Interviewer: The target is a transporter, possibly just one domain of it: MKKPNQFYIYAIVLISIFLQTQNSVAQGCVAIKGNATSCMMIHPDSTNVAAWQLATSGRYFRSFRHFSGTEENKQRLIQKTEVINYSSVFNLSLTRTLNNRWSIMIDIPVANNVRSSLYEHGLVNGTYIKKERHSTSSFGIGDIRFAAYRWLLDPTKSTKANMQLGLGLKLPTGDYNYKDYWYNVGPNGTKELRPVDQSIQLGDGGTGITFELNTFYNFIENFGVYGNFYYLINPREQNGTRTYRETLSPNLANEALMSVPDQYMFRAGFNYSFLHIKGLSLTAGTRLEGIPVYDLIGGNGDFRRPGYIWSIEPAVNYDYKKVTVFASVPFAVARNRTQSVTDKENSIIRGTHVQGDAAFADYTLNLGVSTRF

The starting minibinder is: MSEKKLKFLDYIIFDDEADKEVRKLLGVSKEDDEELVKKDDGKREYLYERNQNFFNNFLSSGGSHLQKF

Backbone model:
Amino acid sequence: MKKPNQFYIYAIVLISIFLQTQNSVAQGCVAIKGNATSCMMIHPDSTNVAAWQLATSGRYFRSFRHFSGTEENKQRLIQKTEVINYSSVFNLSLTRTLNNRWSIMIDIPVANNVRSSLYEHGLVNGTYIKKERHSTSSFGIGDIRFAAYRWLLDPTKSTKANMQLGLGLKLPTGDYNYKDYWYNVGPNGTKELRPVDQSIQLGDGGTGITFELNTFYNFIENFGVYGNFYYLINPREQNGTRTYRETLSPNLANEALMSVPDQYMFRAGFNYSFLHIKGLSLTAGTRLEGIPVYDLIGGNGDFRRPGYIWSIEPAVNYDYKKVTVFASVPFAVARNRTQSVTDKENSIIRGTHVQGDAAFADYTLNLGVSTRF
Amino acid sequence: MSEKKLKFLDYIIFDDEADKEVRKLLGVSKEDDEELVKKDDGKREYLYERNQNFFNNFLSSGGSHLQKF
């Protein structure tokens, strides 16, 4: 299986930012040829805060270790029955600062996913007619987001500590019924075009509300703590796309369709800025991300793989003129595939403990580049 | 959204008393912030810019980079 080409994506991003920077400087100087007063608008004496930020970022992971609760199911690796997801997301975002307190943002994701599985292929009416590993994939635009942010204190004055609230919308612009071939699942072992697994659909099919809370406290000029919270509320229960589970209980008919689950993330940590290398800083933090068993608003925990990943997240940030770059690598230190509503109901029906598993990545690679103008 | 509309929202939802409560929560004084403004030595602008870049890049990407299972 060929891995997605992350390097090419990042290279295009960097070239775009470089060209943008050159145009901004050249346009200012060229536009005022023969009039020295116009060059002063770019002069450092200008109190203009950059009103815009164009940002690109990428995230890559490979997940293959399966967990049920907090315990890894190592037999998946020994028996080579693990599901392997390769996931790449590229984000293009544009932020406008409206005044000292308010800003607005749009974010456009493009995803490339590959899911390698043994058990999705060759299952017919609960019986495996052939056990062969095959892959399904998805590529396209995901769910676009808009958000508005407000600082609770004036950030031009309150530089030691502050807090920011964000409220936004996620639109169901990503294909949530993306199809690819499943092998050995048709009559006489033929392939069929079916919706890909929920984990590699490009969107979730819902219009959601996003809430964010950001905060920091600098103990001294170059050392402080930060907090970051994100919650996606999806009121829609199901999106109509078939799950193709190997077995459906008659009492669990609503597992036949993919759900639109909430998602959350929390980060906190320390940031150290080098005084002798202006613009360079290092982050050492923790990150908790996951899918809850129940949605805040909406359904009763329809079909999903709920759980969370707790990570240590080192990061590096570098600011130079109007360009910012960052890289981070959250490393999982705890993974928990929690018991879904479906697992709990099946446990009651069968009279034994039922809990599914899911693959969680050991780490993710995150890179971003932005320019302000 | 116009500056006038944004001021109106600030008046309805947020006010000076709200700022006081946030300062109490965060443990920061208005006097210390105003002292830095009075110095006018460029440090306030540098810290503002660094804080903004940190949140608008590293932290803002978190919600976009969530892992699906």
């Amino acid at each position: 299986m060929k891995k997605p080409n992350q390097f090419y994506i990042y290279a295009i991003v960097l070239i775009s930012i470089f060209l943008q920077t050159q145009n901004s400087v050249a346009q200012g100087c060229v536009a005022i040829k023969g009039n020295a007063t116009s060059c002063m608008m770019i002069h450092p004496d200008s109190t203009n805060v950059a009103a815009w930020q164009l940002a690109t970022s990428g995230r890559y992971f490979r997940s293959f270790r399966h967990f049920s609760g907090t315990e890894e199911n190592k037999q998946r690796l020994i028996q080579k029955t693990e599901v392997i997801n390769y996931s790449s997301v590229f984000n293009l975002s544009l932020t406008r600062t409206l005044n000292n307190r308010w800003s607005i943002m749009i974010d456009i994701p493009v995803a490339n996913n590959v899911r390698s599985s043994l058990y999705e292929h060759g299952l017919v009416n609960g019986t495996y007619i052939k056990k062969e590993r095959h892959s399904t994939s998805s590529f396209g635009i995901g769910d676009i987001r808009f958000a508005a942010y407000r600082w609770l204190l004036d950030p031009t004055k309150s530089t030691k500590a502050n807090m920011q609230l964000g409220l936004g919308l996620k639109l169901p612009t990503g294909d949530y019924n993306y199809k690819d071939y499943w092998y050995n699942v048709g009559p006489n072992g033929t392939k069929e075009l079916r919706p890909v697994d929920q984990s590699i659909q490009l969107g979730d099919g819902g219009t959601g509300i996003t809430f964010e809370l950001n905060t920091f406290y600098n103990f001294i000029e170059n050392f402080g703590v930060y907090g970051n919270f994100y919650y996606l509320i999806n009121p829609r229960e199901q999106n109509g796309t078939r799950t193709y589970r190997e077995t459906l209980s008659p009492n669990l008919a609503n597992e036949a369709l993919m759900s639109v689950p909430d998602q959350y993330m929390f980060r906190a940590g320390f940031n150290y800025s080098f005084l002798h290398i202006k613009g360079l800083s290092l982050t050492a933090g923790t990150r908790l991300e996951g899918i809850p068993v129940y949605d805040l608003i909406g359904g009763n925990g329809d079909f999903r793989r709920p759980g969370y990943i707790w990570s240590i997240e080192p990061a590096v940030n570098y600011d130079y003129k109007k360009v910012t770059v960052f890289a981070s690598v959250p490393f999982a230190v705890a993974r928990n595939r929690t018991q879904s509503v479906t697992d709990k109901e099946n446990s009651i029906i069968r009279g034994t403990h039922v809990q599914g598993d899911a693959a969680f990545a050991d780490y993710t690679l995150n890179l971003g580049v932005s320019t302000r103008f | 959204m116009s500056e006038k509309k944004l001021k109106f929202l600030d008046y309805i939802i947020f006010d000076d008393e709200a700022d006081k409560e946030v300062r109490k929560l965060l443990g920061v004084s208005k006097e210390d912030d105003e002292e830095l403004v009075k110095k006018d030595d460029g440090k306030r602008e540098y810290l503002y810019e660094r804080n903004q870049n940190f949140f608008n890049n590293f932290l803002s990407s978190g919600g976009s980079h969530l892992q699906k299972f």

Designer: Every structure and change in binding discussed here is predicted, not measured.

Interviewer: Is the effect of the binder substitution p.Asp19Tyr on affinity positive, negative, or null?

Designer: Negative, by prediction. In helix 2, binder Asp19 forms a salt bridge with target Arg101 and rests against Leu153. Tyrosine only grazes target Leu152 and Leu153, apparently poor compensation for the lost charge pair. The starting design remains the running best.

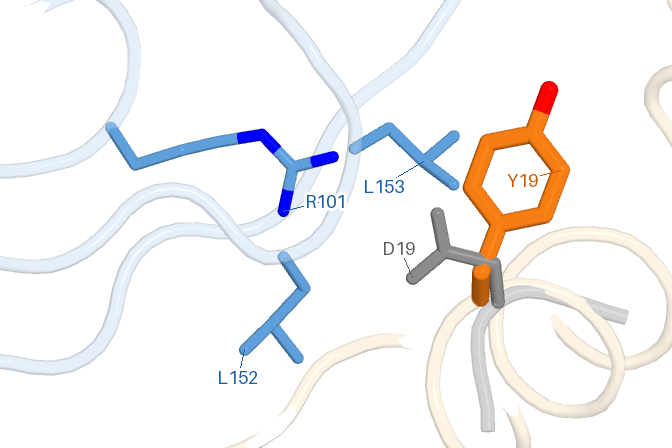
Binder p.Asp19Tyr, with the old side chain gray, the new one orange, and target Arg101, Leu152 and Leu153 blue. In every panel, a dashed line is a polar contact in that particular model; the text counts only contacts that most of the models share.

Interviewer: Is p.Phe14Leu with p.Leu47Ala worth synthesizing for tighter binding?

Designer: No, it is predicted to bind far worse. The binder's loop residue Phe14 lies against target Arg150 and Leu152, whereas leucine finds no lasting partner. Binder Asp10 also loses its polar links. In helix 4, alanine still touches target Thr159, but either substitution could contribute.

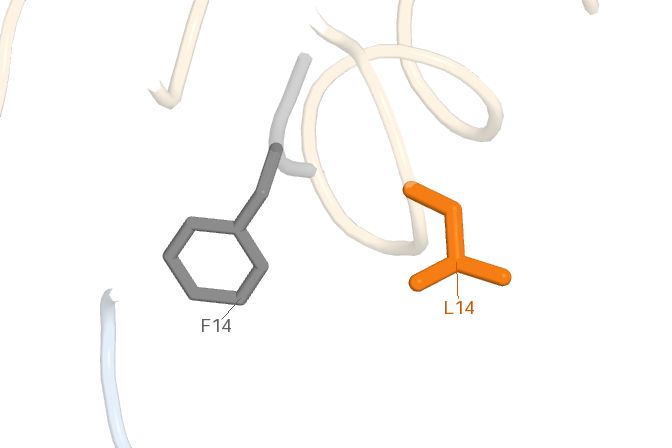
Binder p.Phe14Leu, with the old binder overlaid on the new pose and no target residue near enough to draw.

Interviewer: After p.Leu47Thr and p.Leu66Tyr, does binding go down?

Designer: Yes, predicted binding drops steeply. Leu66, in the binder's tail loop, normally nestles against target Tyr230, Gln263 and Met265. This variant cannot be placed reliably, so contacts cannot explain the drop.

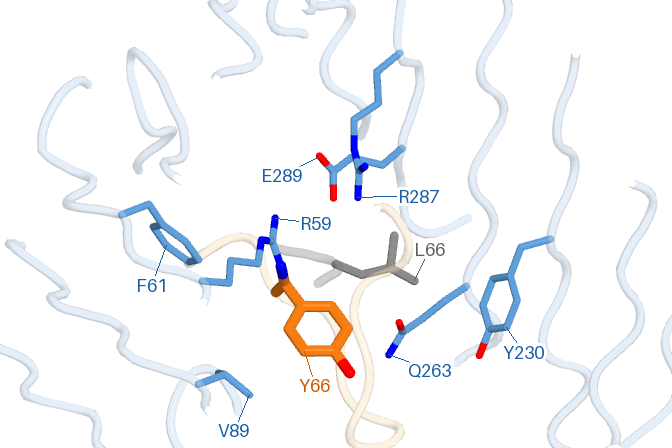
Binder p.Leu66Tyr, with target Arg59, Tyr230, Gln263 and Arg287.

Interviewer: Is p.Asn57Asp worse at binding than the running best?

Designer: Yes, it is modelled as worse. Binder Asn57, in helix 4, hydrogen-bonds to target Gln53 and Ser370 and touches Thr324 and Phe326. Aspartate keeps only the Phe326 contact. The shapes are similar, so the site probably prefers a neutral amide that can donate hydrogen bonds.

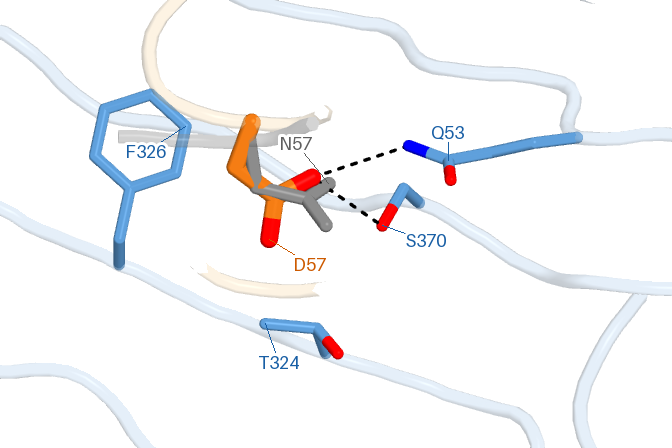
Binder p.Asn57Asp, with target Gln53, Thr324, Phe326 and Ser370.

Interviewer: If the running best acquires p.Phe58Leu and p.Leu66Glu, which way does binding move?

Designer: Far downward, the prediction says. Binder Phe58, in helix 4, spans a broad patch including target Tyr226, Ala315 and Phe326, most of which leucine abandons. Binder Glu66 trades nonpolar packing for salt bridges with target Arg59 and Arg287. Lost packing plausibly outweighs those bridges, though neither substitution is isolated.

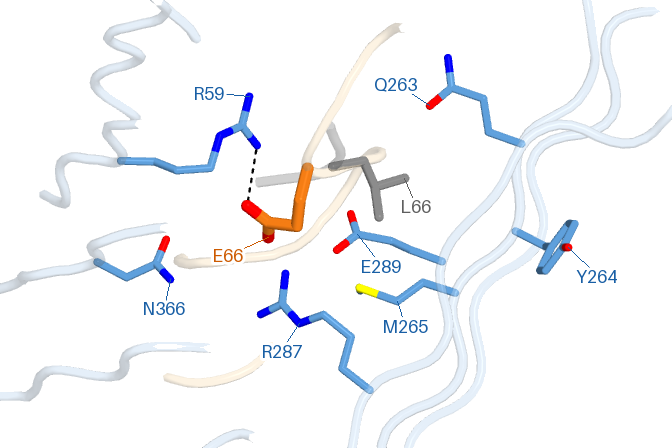
Binder p.Leu66Glu, with target Arg59, Gln263, Met265 and Arg287.

Interviewer: Does p.Phe54Leu hold the target more tightly?

Designer: Seemingly not; its computed grip stays similar. In helix 4, binder Phe54 meets target Tyr226, Asn271 and Asn317, while leucine meets Phe216 and Asn271. Another hydrophobic side chain apparently suffices, but it is not carried forward.

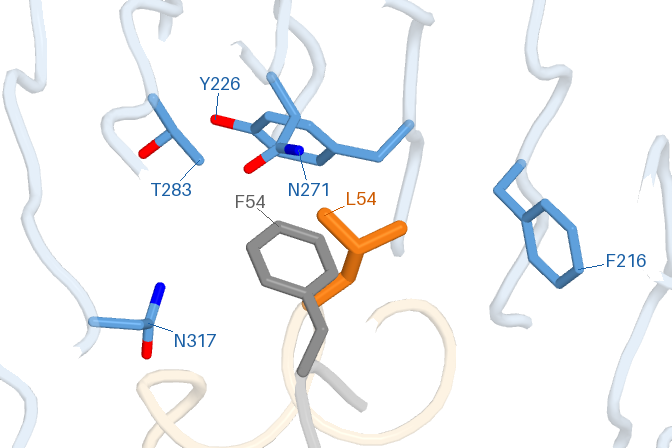
Binder p.Phe54Leu, with target Phe216, Tyr226, Asn271 and Asn317.

Interviewer: Is the effect of p.Val28Leu plus p.Phe54Leu positive, negative, or null?

Designer: Negative for predicted affinity. At binder loop position 28, leucine keeps valine's contacts with target Lys160 and Ala161 but loses Tyr217. Since p.Phe54Leu alone is about neutral, the longer side chain at 28 is the likelier cause.

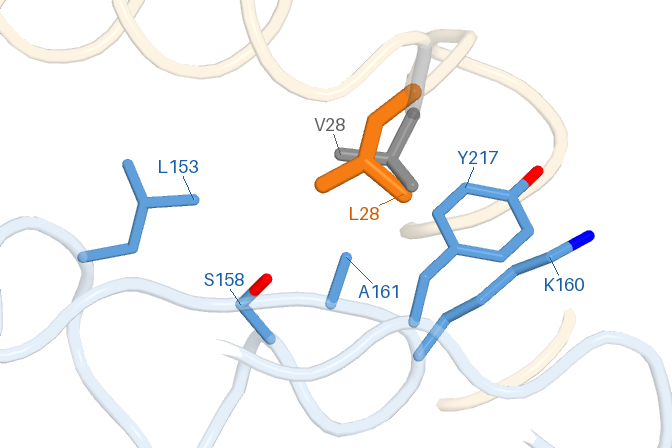
Binder p.Val28Leu, with target Lys160, Ala161 and Tyr217.

Interviewer: Is p.Tyr48Phe worth making if I want tighter binding?

Designer: Probably not; predicted binding looks unchanged. Binder Tyr48, in helix 4, leans on target Val49, Pro155 and Thr156, and phenylalanine retains the latter two. Tyrosine's hydroxyl seems to add little.

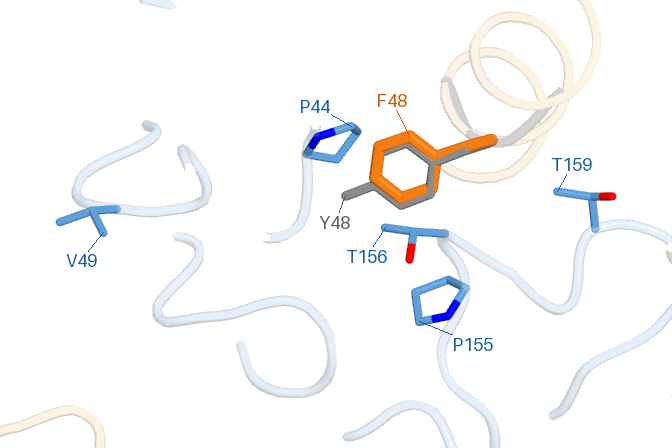
Binder p.Tyr48Phe, with target Val49, Pro155 and Thr156.

Interviewer: Does binding fall after p.Leu47Val?

Designer: Yes, it is predicted to fall sharply. Both side chains touch target Thr159, so that contact does not explain it. Alanine and threonine here also appear in rounds with large losses, hinting that leucine's length matters, although only valine is tested alone.

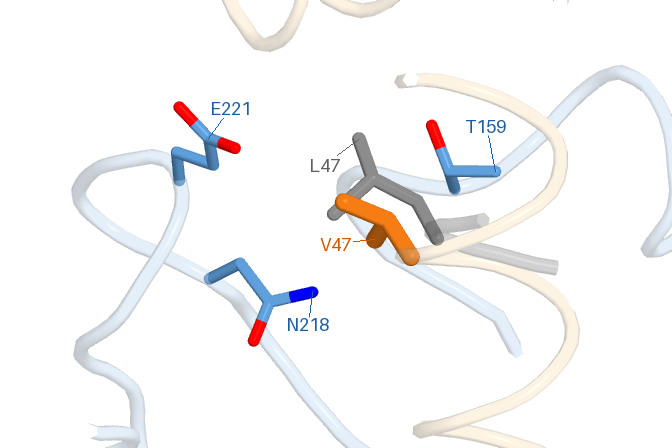
Binder p.Leu47Val, with target Thr159, Asn218 and Glu221.

Interviewer: Does p.Leu26Met with p.Leu59Lys bind worse than the running best?

Designer: No, it is computed to be about equivalent. In helix 2, methionine preserves leucine's contacts with target Ala161 and Asn162. In helix 4, lysine leaves target Tyr226, Asn228 and Arg267 for Tyr149, its flexibility perhaps allowing another resting place. Neither substitution is kept.

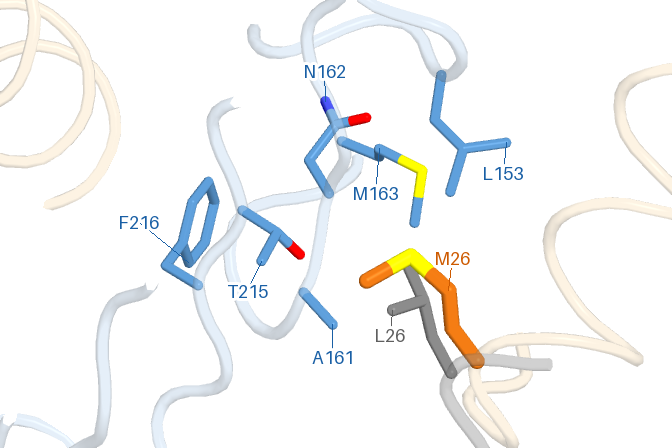
Binder p.Leu26Met, with target Leu153, Ala161 and Asn162.

Interviewer: Which direction would binding take with p.Gln67Asp?

Designer: Downward, in the prediction. Gln67, in the binder's tail, touches target Phe61, Ile309 and Ala361, hydrogen-bonds to the Ala361 backbone, and bonds through its own backbone to target Glu289. Aspartate retains only Phe61, and the pose shifts. It may be too short, and its charge unwelcome near Glu289.

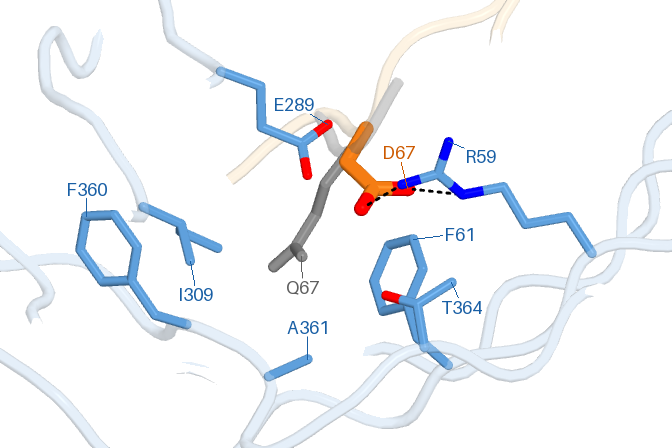
Binder p.Gln67Asp, with target Phe61, Glu289, Ile309 and Ala361.

Interviewer: Does the variant with p.Phe55Met and p.Ser64Gly hold on more tightly?

Designer: Seemingly yes; predicted binding improves, making this the running best. Both sit in helix 4. Methionine covers the same target residues as phenylalanine: Trp151, Asn214, Thr215 and Phe216. Glycine gives up serine's hydrogen bonds to target Asp107 and Arg145. Methionine might fit more easily, or glycine might free the tail, but the contacts settle neither idea.

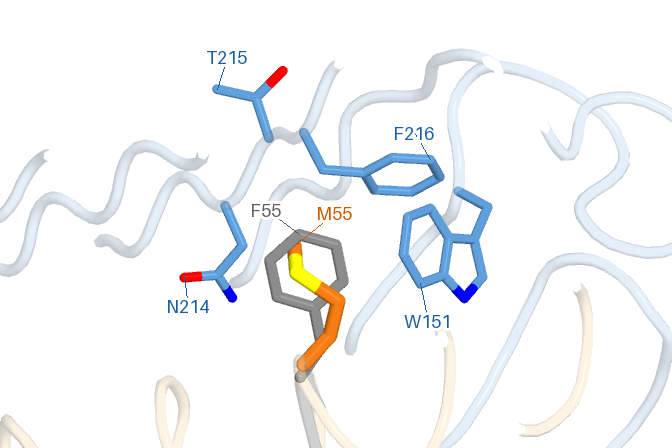
Binder p.Phe55Met, with target Trp151, Asn214, Thr215 and Phe216.

Interviewer: On that background, is p.Gln67Leu positive, negative, or null for affinity?

Designer: Strongly negative, as modelled. Leucine settles against target Gly290, Ile291 and Ile309, but the hydrogen bonds to Glu289 and Ala361 disappear and the binder shifts. Together with the aspartate round, this suggests the site needs both glutamine's reach and its amide.

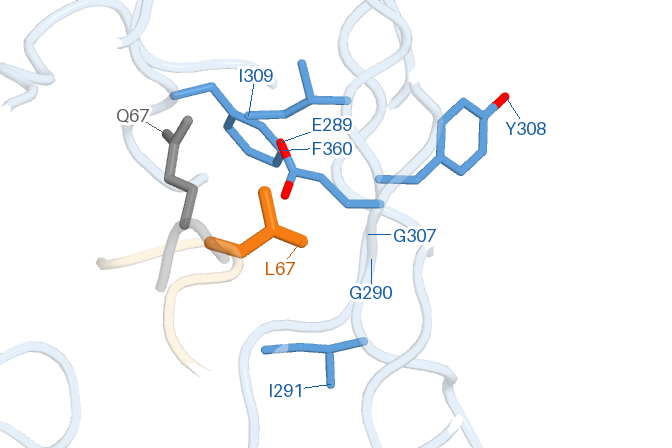
Binder p.Gln67Leu, with target Glu289, Gly290, Ile291 and Ile309.

Interviewer: Would p.Tyr48Ser be worth synthesizing for a tighter hold?

Designer: Yes, likely worth it: predicted binding rises, and it joins the running best. Where tyrosine rests on target Pro155, serine hydrogen-bonds to that residue's backbone while still touching Thr156. Binder Tyr46, Leu47 and Gln52 also gain contacts. A short side chain seemingly places a hydroxyl where neither aromatic residue can.

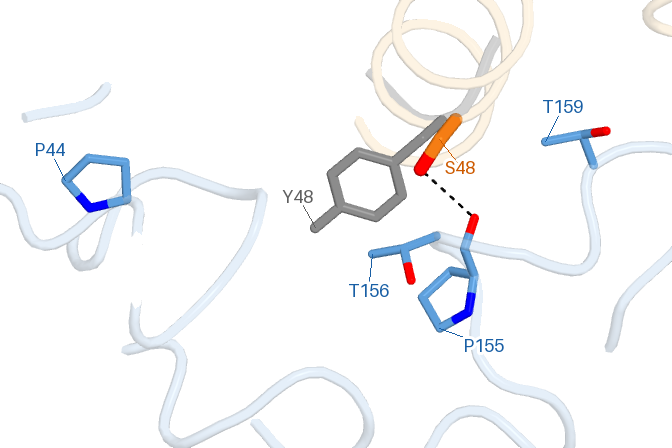
Binder p.Tyr48Ser, with target Pro155, Thr156 and Thr159.

Interviewer: With p.Asn53Glu added, does binding decline?

Designer: Yes, it is expected to decline. Binder Asn53, in helix 4, touches target Asp319 and hydrogen-bonds to Arg372. Glutamate makes a salt bridge with target Arg372 and a hydrogen bond to Thr324, but brings negative charge beside Asp319. That repulsion may outweigh the gains.

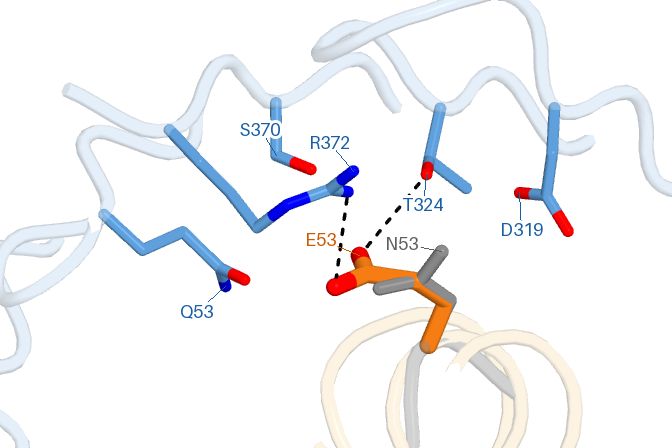
Binder p.Asn53Glu, with target Asp319, Thr324 and Arg372.

Interviewer: Is p.Glu49Asp with p.Leu59Pro worse than the running best?

Designer: Yes, predicted binding is far worse. In helix 4, binder Glu49 only brushes target Lys321 and Arg372, while aspartate forms a salt bridge with Arg372. Proline loses leucine's close packing and its backbone hydrogen bond to target Arg267, and the pose moves. Proline plausibly distorts the helix, which would fit lysine being tolerated there, but its effect is not isolated.

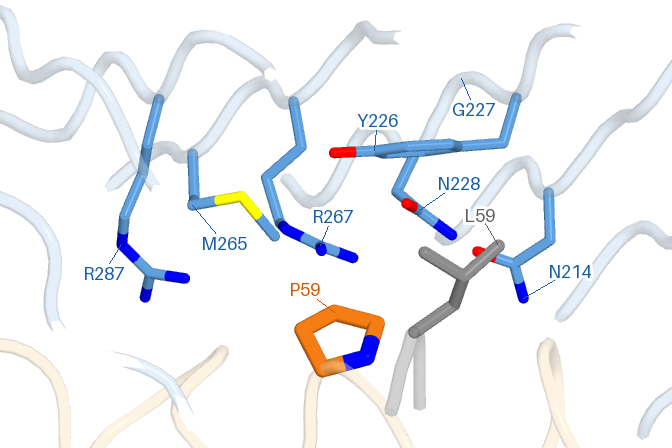
Binder p.Leu59Pro, with target Asn214, Tyr226, Asn228 and Arg267.

Interviewer: Which design is best overall?

Designer: The one carrying p.Tyr48Ser, p.Phe55Met and p.Ser64Gly, predicted to bind far better than the start, with a confidently modelled interface: MSEKKLKFLDYIIFDDEADKEVRKLLGVSKEDDEELVKKDDGKREYLSERNQNFMNNFLSSGGGHLQKF

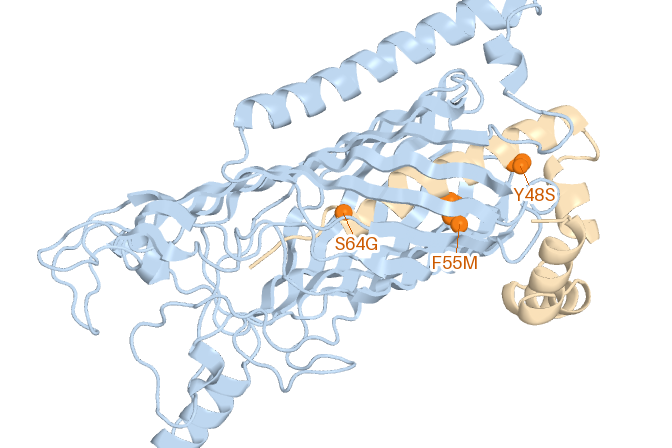
The final complex, with the target pale blue, the binder pale orange, and the side chains changed from the start as orange spheres.

Interviewer: What does this target want from a binder?

Designer: The predictions favor an interface carried largely by helix 4 and the tail. Along the binder's helix, they favor leucine at 47, small polar serine at 48, neutral amides at 53 and 57, and hydrophobic side chains at 54, 55 and 58, with Met55 and Gly64 supported only as a pair. In the tail, they favor Gln67, while binder His65, Leu66 and Phe69 make contacts whose individual worth is untested. Earlier in the binder, they favor an acid at 19, and probably Phe14 and Val28.

They argue against shortening binder Leu47, putting acids at 53, 57 or 67, or making 67 hydrophobic. Less certainly, they discourage shrinking Phe58, replacing Leu66 with tyrosine or glutamate, and placing proline at 59. A new salt bridge alone does not ensure better predicted binding.